Engineer: The target is a polyketide cyclase from Janibacter.

Target sequence: MSEPTTETITLDVDAPAHRVFALLTDPAQHPSVDGSRMVRERLDGERLTQVGQVFSMQMRRRLPGRDAEDYVMDNHVVALVPDRVVAWRPGPQGGRPIGWEWRYELDPIDEHRTRVRQTFDWTDVPEHVVRDLGISMPALPAQVREESLRRLAAAVTQ

Starting minibinder: SILKALRNLIEFVEKSLKEGKVEFALRYVAVSVAINAVDGGPEYRRLAEILSEMLKQPITPESLSEVLSQLKKAYQRISEALEKR

Predicted complex (target, then binder):
Amino acid sequence: MSEPTTETITLDVDAPAHRVFALLTDPAQHPSVDGSRMVRERLDGERLTQVGQVFSMQMRRRLPGRDAEDYVMDNHVVALVPDRVVAWRPGPQGGRPIGWEWRYELDPIDEHRTRVRQTFDWTDVPEHVVRDLGISMPALPAQVREESLRRLAAAVTQ
Amino acid sequence: SILKALRNLIEFVEKSLKEGKVEFALRYVAVSVAINAVDGGPEYRRLAEILSEMLKQPITPESLSEVLSQLKKAYQRISEALEKR
């Protein structure tokens, strides 16, 4: 029996696709819409315009019963289709992607509304990485990822 | 680059030792080095093996200090090898 290696959540947002895309491709805005509160600050990286760009984030993680842990994560852009798709793969600072992927797909409902699909994909994550980091997949529960989409919706519906 | 990645890990471990945050730091470094070992050359692959073995043992401030020592040695050896090219 195979277990899922992706999870997708969806939210319909009262904003045109280009406005949603503009926020998603601006790393400086990511901390303000991150429902996990783990993404703290953009350390490096300009607006995303092409595959292969890297943007770096200061991260803070608190596991139950443990002290907060600060680290840097590099995000490698692997897909970018204007106003429709952006995806990136996080990895250790200065290194290769770990193997999991955040993917956003934007489907216009009409000229004022957009269906946003967020997929977390861990198909390519080596089993030993999950074990050695002491984490489970998906790394963030659906409830947290849904909060990020709600924050995104609020930010783009001005 | 491999050298920039090692420098970042050294700084991370130094900060982690000061803060007493040992377990996550060792796991993060070991995973980071293992992921990059594919392209890292023989010294980096050797480092990855050393860190992997250390994860099989209790994680202590002394083991993270040894990680720091190993990172610095690898940095020096790789730097010297690149200067000879």

Analyst: Every structure and effect discussed here comes from a computational prediction, not a measurement.

Engineer: How does the first candidate, Phe24 to Val in the binder's second helix, alter the interaction?

Analyst: The predicted interaction is greatly diminished. Phe24 rests against the target's Glu69 and Tyr71, and with valine the binder cannot be placed reliably. The short, branched side chain probably cannot cover the surface that the ring does.

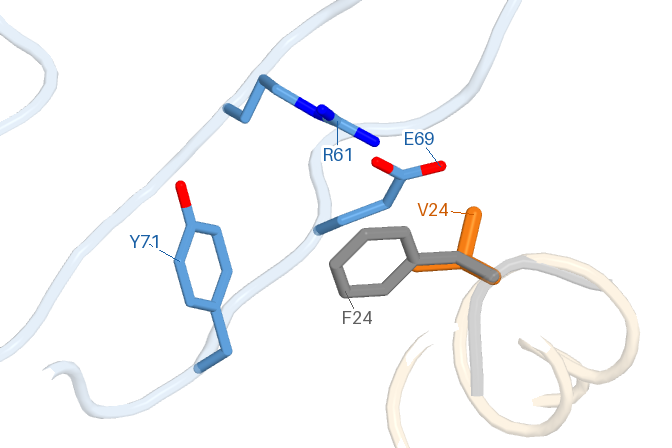
Phe24 to Val, laid onto the earlier design's pose, with the old side chain gray, the new one orange, and target Arg61, Glu69 and Tyr71 blue. Dashes in these pictures mark polar contacts in a single prediction; the description keeps to bonds found in a majority of the models.

Engineer: Does Ile35 to Glu, further along that helix, improve affinity?

Analyst: No, predicted affinity drops sharply. Ile35 lies against target Arg96 and Ile98, and glutamate leaves the binding mode uncertain. Despite the nearby arginine, partly burying a charge beside Ile98 may be too costly.

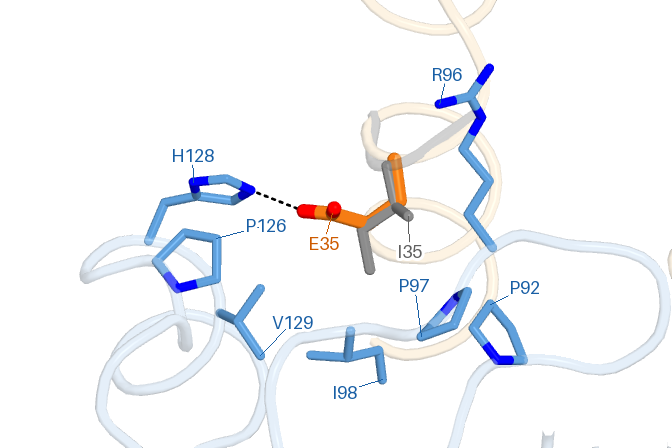
Ile35 to Glu, with target residues including Arg96, Ile98 and Val129.

Engineer: Does Arg27 to Tyr, also in helix 2, make the association less stable?

Analyst: Yes, the modelled association is less stable. Arg27 leans on target Asp132 and hydrogen-bonds to its backbone. The tyrosine candidate has no dependable pose, perhaps because a rigid, neutral ring cannot replace a flexible, positive donor.

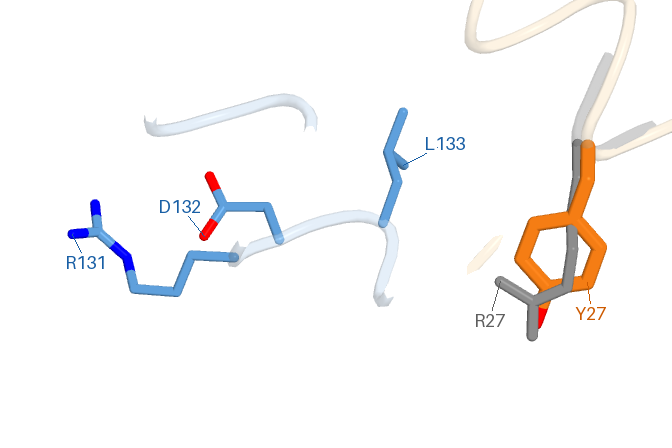
Arg27 to Tyr, with target Arg131, Asp132 and Leu133.

Engineer: Briefly, what does Tyr28 to Thr, next door, do to binding?

Analyst: It is predicted to impair it severely. Tyr28 touches target Tyr71 and Pro92 and hydrogen-bonds to the backbone of Val72 and Gln93. Threonine is probably too short to fill that space, and no clear arrangement emerges.

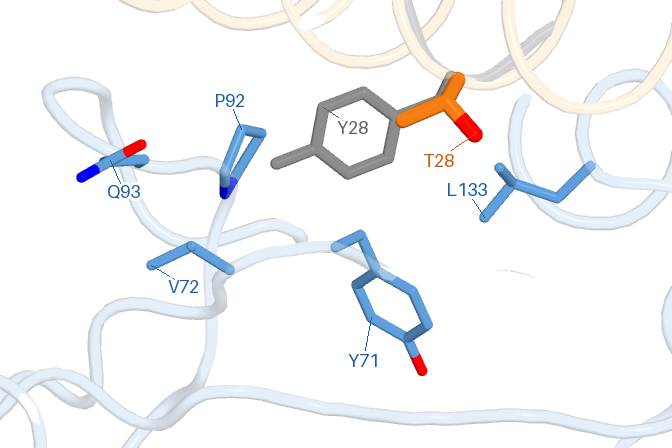
Tyr28 to Thr, laid onto the earlier design's pose, with target Tyr71, Val72, Pro92 and Gln93.

Engineer: Glu23 to Arg, early in helix 2: gain, loss or wash?

Analyst: A predicted loss. Glu23 forms a salt bridge with target Arg66. Reversing the charge likely turns attraction into repulsion, and the binder's placement becomes doubtful.

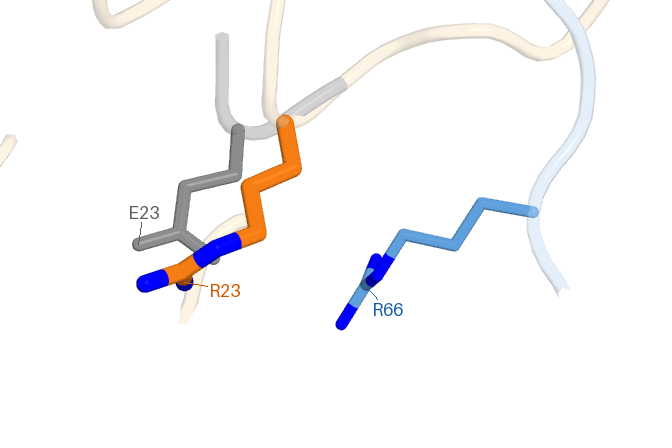
Glu23 to Arg, with target Arg66.

Engineer: How does Lys15 to Arg, in helix 1, change the interaction?

Analyst: The computed interaction is about the same, so lysine stays. It only grazes target Asp70, and arginine makes no lasting contact, which suggests that the choice matters little at this edge.

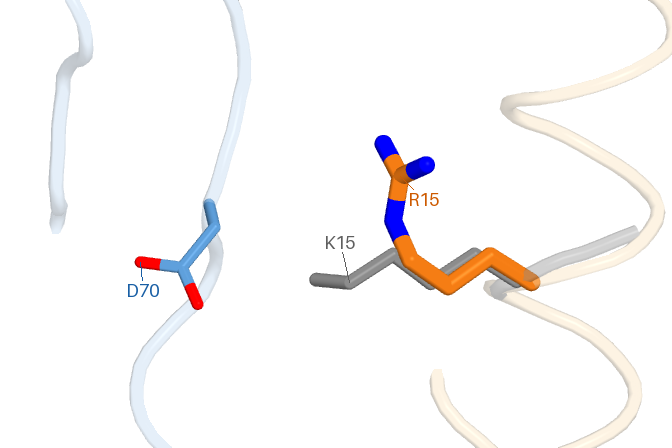
Lys15 to Arg, with target Asp70.

Engineer: Is affinity improved by Asp39 to Gln, late in helix 2?

Analyst: No, expected affinity falls steeply. Asp39 forms a salt bridge with target Arg96, which neutral glutamine cannot do. Losing that attraction may be why this candidate has no trustworthy pose.

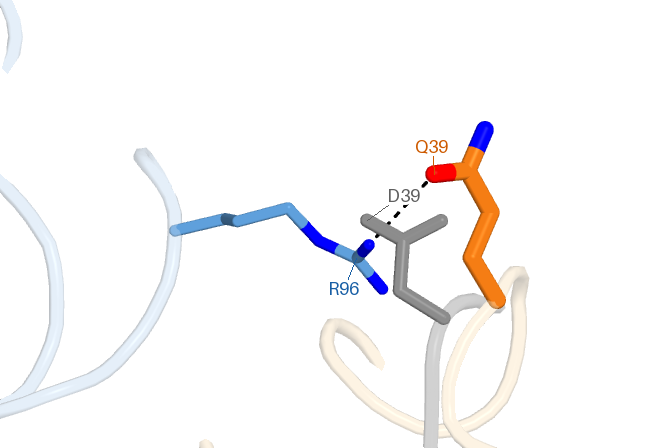
Asp39 to Gln, with target Arg96.

Engineer: Does Tyr28 to Phe destabilize the association?

Analyst: No, it is predicted to become far more stable. The hydrogen bonds to target Val72 and Gln93 go, but the ring keeps Tyr71 and Pro92 and adds Met73. Binder Ile35 also reaches target Pro126. Taken with the threonine result, this suggests that the ring is what counts, and that it settles better without the hydroxyl. This becomes the best design so far, and Phe28 carries forward.

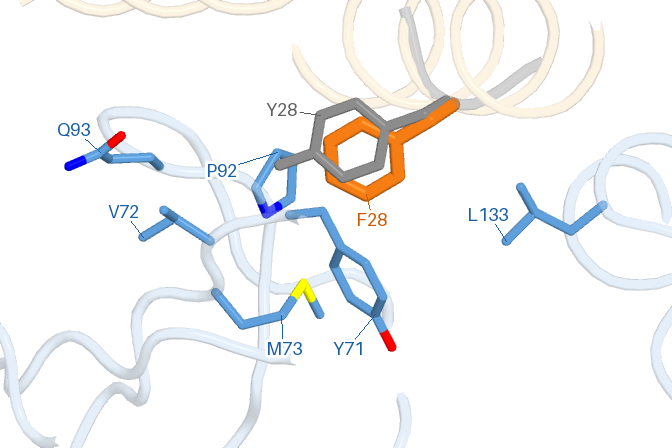
Tyr28 to Phe, with target residues including Tyr71, Met73 and Pro92.

Engineer: In short, Ser52 to Arg in helix 3, and binding?

Analyst: Essentially no predicted effect. Neither side chain keeps contact with the target, and serine is retained.

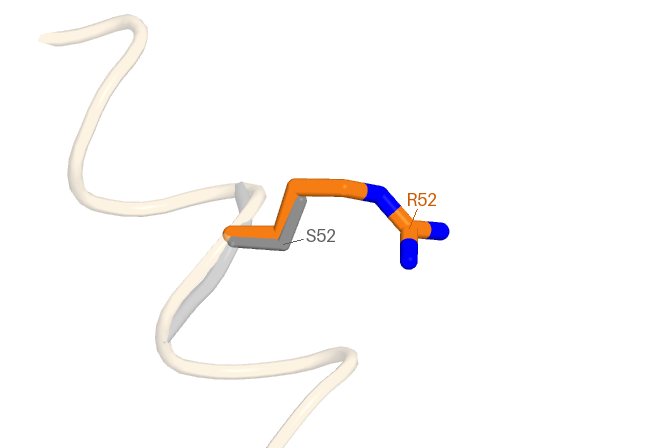
Ser52 to Arg, with no target residue close enough to draw.

Engineer: Is Asn36 to Lys, in helix 2, a gain, a loss or a wash?

Analyst: A large computed loss. Asn36 sits against target Gly95 and hydrogen-bonds to the Arg96 backbone, whereas lysine bonds to the Gly94 backbone. Other binder residues shift too: Arg27 meets target Leu133, Val38 meets Arg96, and Ile35 trades Pro126 for Pro92. The new contacts apparently cannot make up for the short amide's fit against this loop.

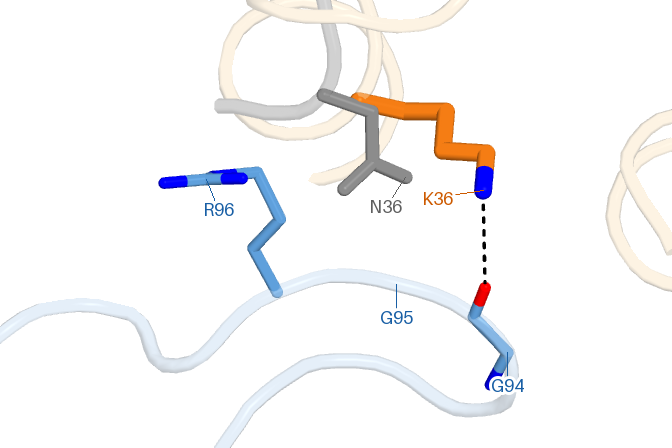
Asn36 to Lys, with target Gly94, Gly95 and Arg96.

Engineer: What does Arg27 to Asp do to the interaction?

Analyst: The modelled interaction is much weaker, with no reliable pose. Aspartate cannot donate arginine's hydrogen bond to the backbone of target Asp132, and it probably repels that residue's acidic side chain.

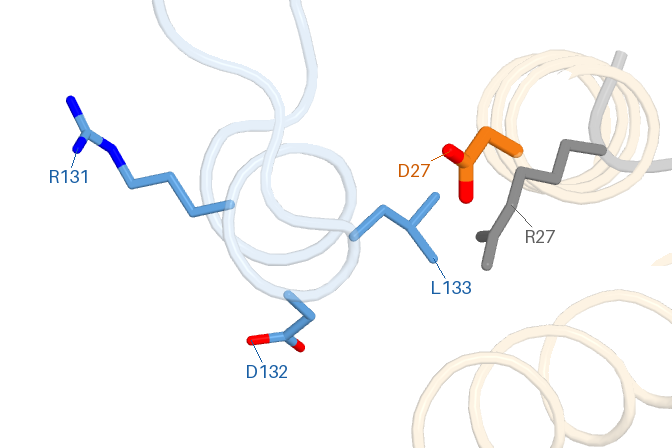
Arg27 to Asp, with target Arg131, Asp132 and Leu133.

Engineer: Does Phe24 to Ala raise affinity?

Analyst: No, predicted affinity drops a long way. In the best design so far, Phe24 spans target Arg61, Glu69 and Tyr71. Alanine, like valine, leaves the docking uncertain, which again points to a need for a broad side chain.

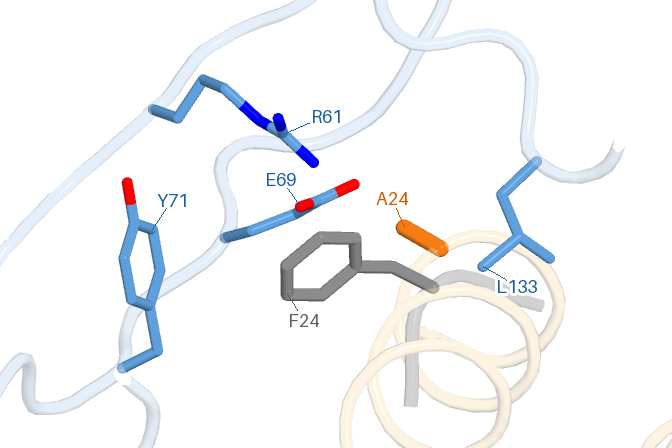
Phe24 to Ala, with target Arg61, Glu69, Tyr71 and Leu133.

Engineer: Is the association less stable with Lys21 to Glu, in the loop before helix 2?

Analyst: Yes, far less stable in the prediction. Lys21 hydrogen-bonds to the backbone of target Ala68. Glutamate instead forms a salt bridge with target Arg66, while binder Ile35 loses target Pro126. That stretch of the target also holds Asp67, Glu69 and Asp70, so a negative charge may be unwelcome overall despite the new bridge.

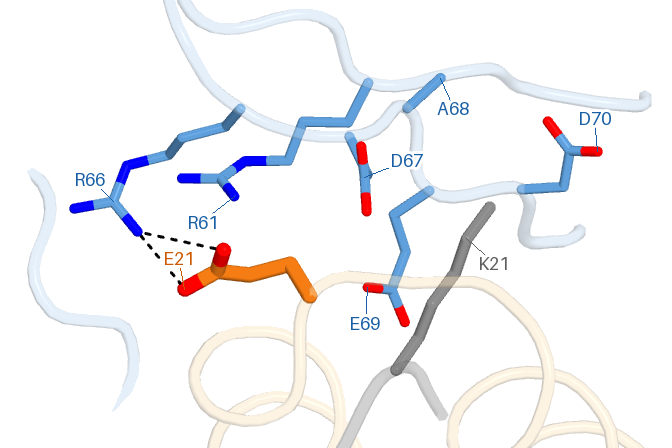
Lys21 to Glu, with target residues including Arg66, Asp67, Ala68 and Glu69.

Engineer: Briefly, how does Arg27 to Tyr affect binding now that Phe28 is present?

Analyst: It is expected to impair it badly. Arginine's hold on target Asp132 gives way to an unresolved pose. Neither tyrosine nor aspartate stands in for it, consistent with a preference for a long, positive donor.

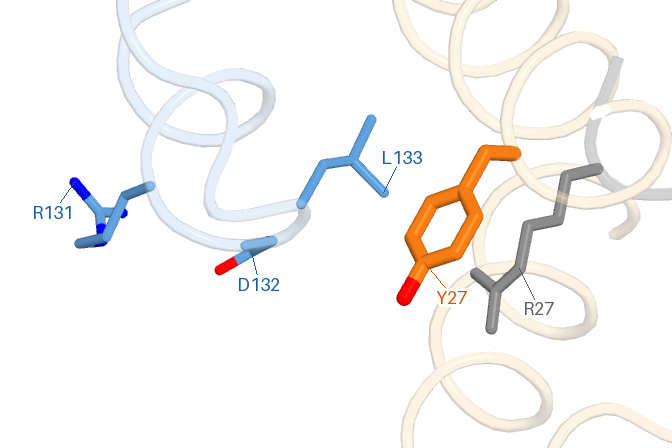
Arg27 to Tyr, with target Arg131, Asp132 and Leu133.

Engineer: Val29 to Ala, in helix 2: gain, loss or wash?

Analyst: A predicted gain. Neither residue steadily touches the target, so the contacts don't explain it. Alanine favors helices more than valine does and might steady the binding helix. Ala29 joins Phe28 in the best design so far.

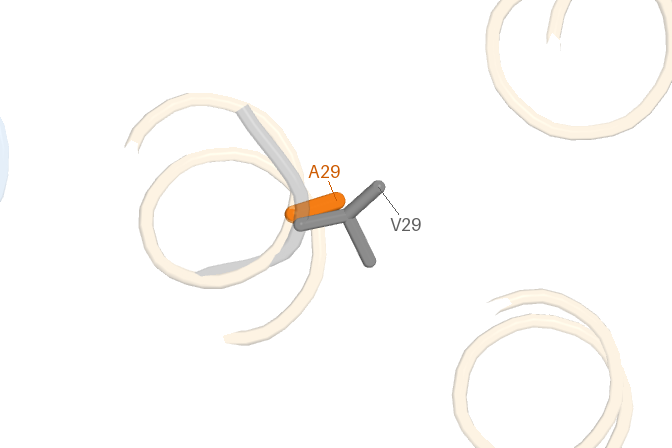
Val29 to Ala, with no target residue near enough to show.

Engineer: How does Phe28 to Leu alter the interaction?

Analyst: The computed interaction is diminished. Phe28 contacts target Tyr71, Met73 and Pro92, while leucine keeps only Tyr71, although binder Ile35 picks up Pro92. Being hydrophobic seems insufficient here without the ring's reach and flat face.

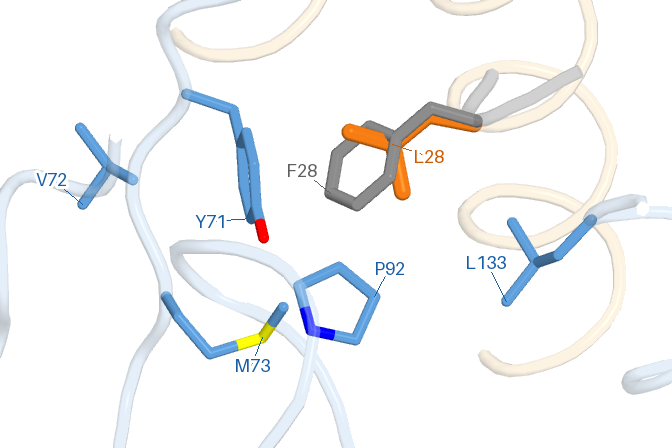
Phe28 to Leu, with target residues including Tyr71, Met73 and Pro92.

Engineer: Does affinity improve with Phe12 to Val, in helix 1?

Analyst: No, modelled affinity falls greatly. Phe12 rests on target Tyr71, and valine has no persistent contact. Binder Lys21 gains a contact with target Glu69, but that apparently does not offset the lost aromatic packing.

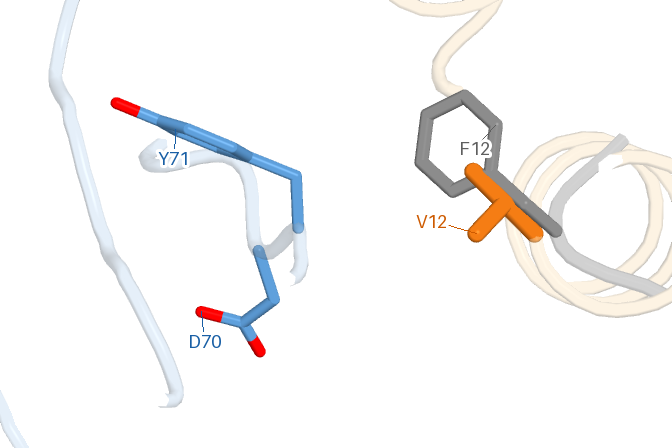
Phe12 to Val, with target Asp70 and Tyr71.

Engineer: Does Ile35 to Thr make the association less stable?

Analyst: No, the predicted association is more stable. Ile35 touches target Arg96, Ile98, Pro126 and Val129. Threonine keeps Arg96 and Ile98, gives up the others, and hydrogen-bonds to Arg96 through its own backbone. A smaller branched residue may let the helix sit more favorably, without the charge that glutamate brings. The mutation is kept.

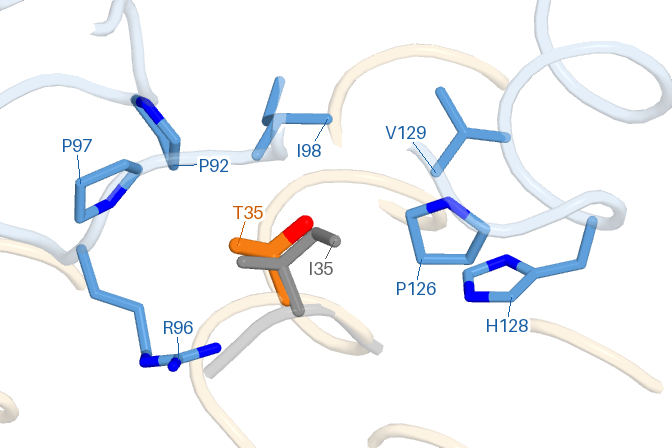
Ile35 to Thr, with target residues including Arg96, Ile98, Pro126 and Val129.

Engineer: Which design is best overall?

Analyst: The one combining Tyr28 to Phe, Val29 to Ala and Ile35 to Thr. It is predicted to bind far better than the start, and its interface is modelled with confidence.

Final sequence: SILKALRNLIEFVEKSLKEGKVEFALRFAAVSVATNAVDGGPEYRRLAEILSEMLKQPITPESLSEVLSQLKKAYQRISEALEKR

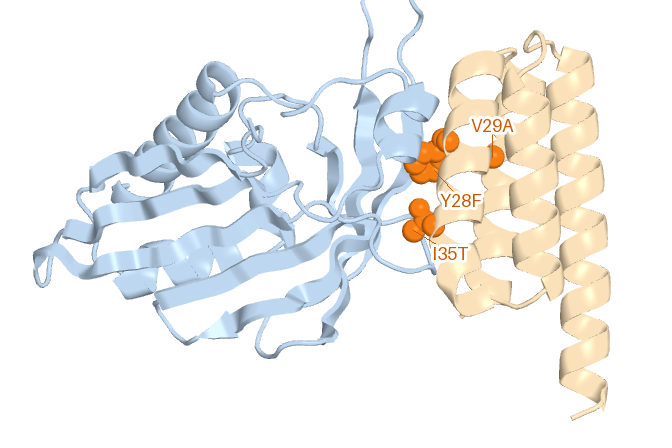
The final complex, with the target pale blue, the binder pale orange, and the side chains that differ from the start as orange spheres.

Engineer: What does this target want from a binder?

Analyst: The predictions favor aromatic rings gathered around target Tyr71, supplied by binder Phe12, Phe24 and Phe28. At position 28, phenylalanine is preferred to both tyrosine and leucine.

Around that cluster, they favor side chains that hydrogen-bond to the target's backbone: binder Lys21 to Ala68, Arg27 to Asp132, and Asn36 to Arg96. They also favor an acid at binder position 23, facing target Arg66. Binder Asp39 is strongly preferred to glutamine in the starting design, though its salt bridge is absent from the final model. Small, uncharged residues do best at binder positions 29 and 35, namely alanine and threonine.

The predictions argue against shrinking the rings, reversing the charge at binder positions 21, 23 or 27, or placing tyrosine at 27, glutamate at 35 or lysine at 36. They appear to reward a side chain's fit to its surroundings more than an extra hydrogen bond or salt bridge in itself.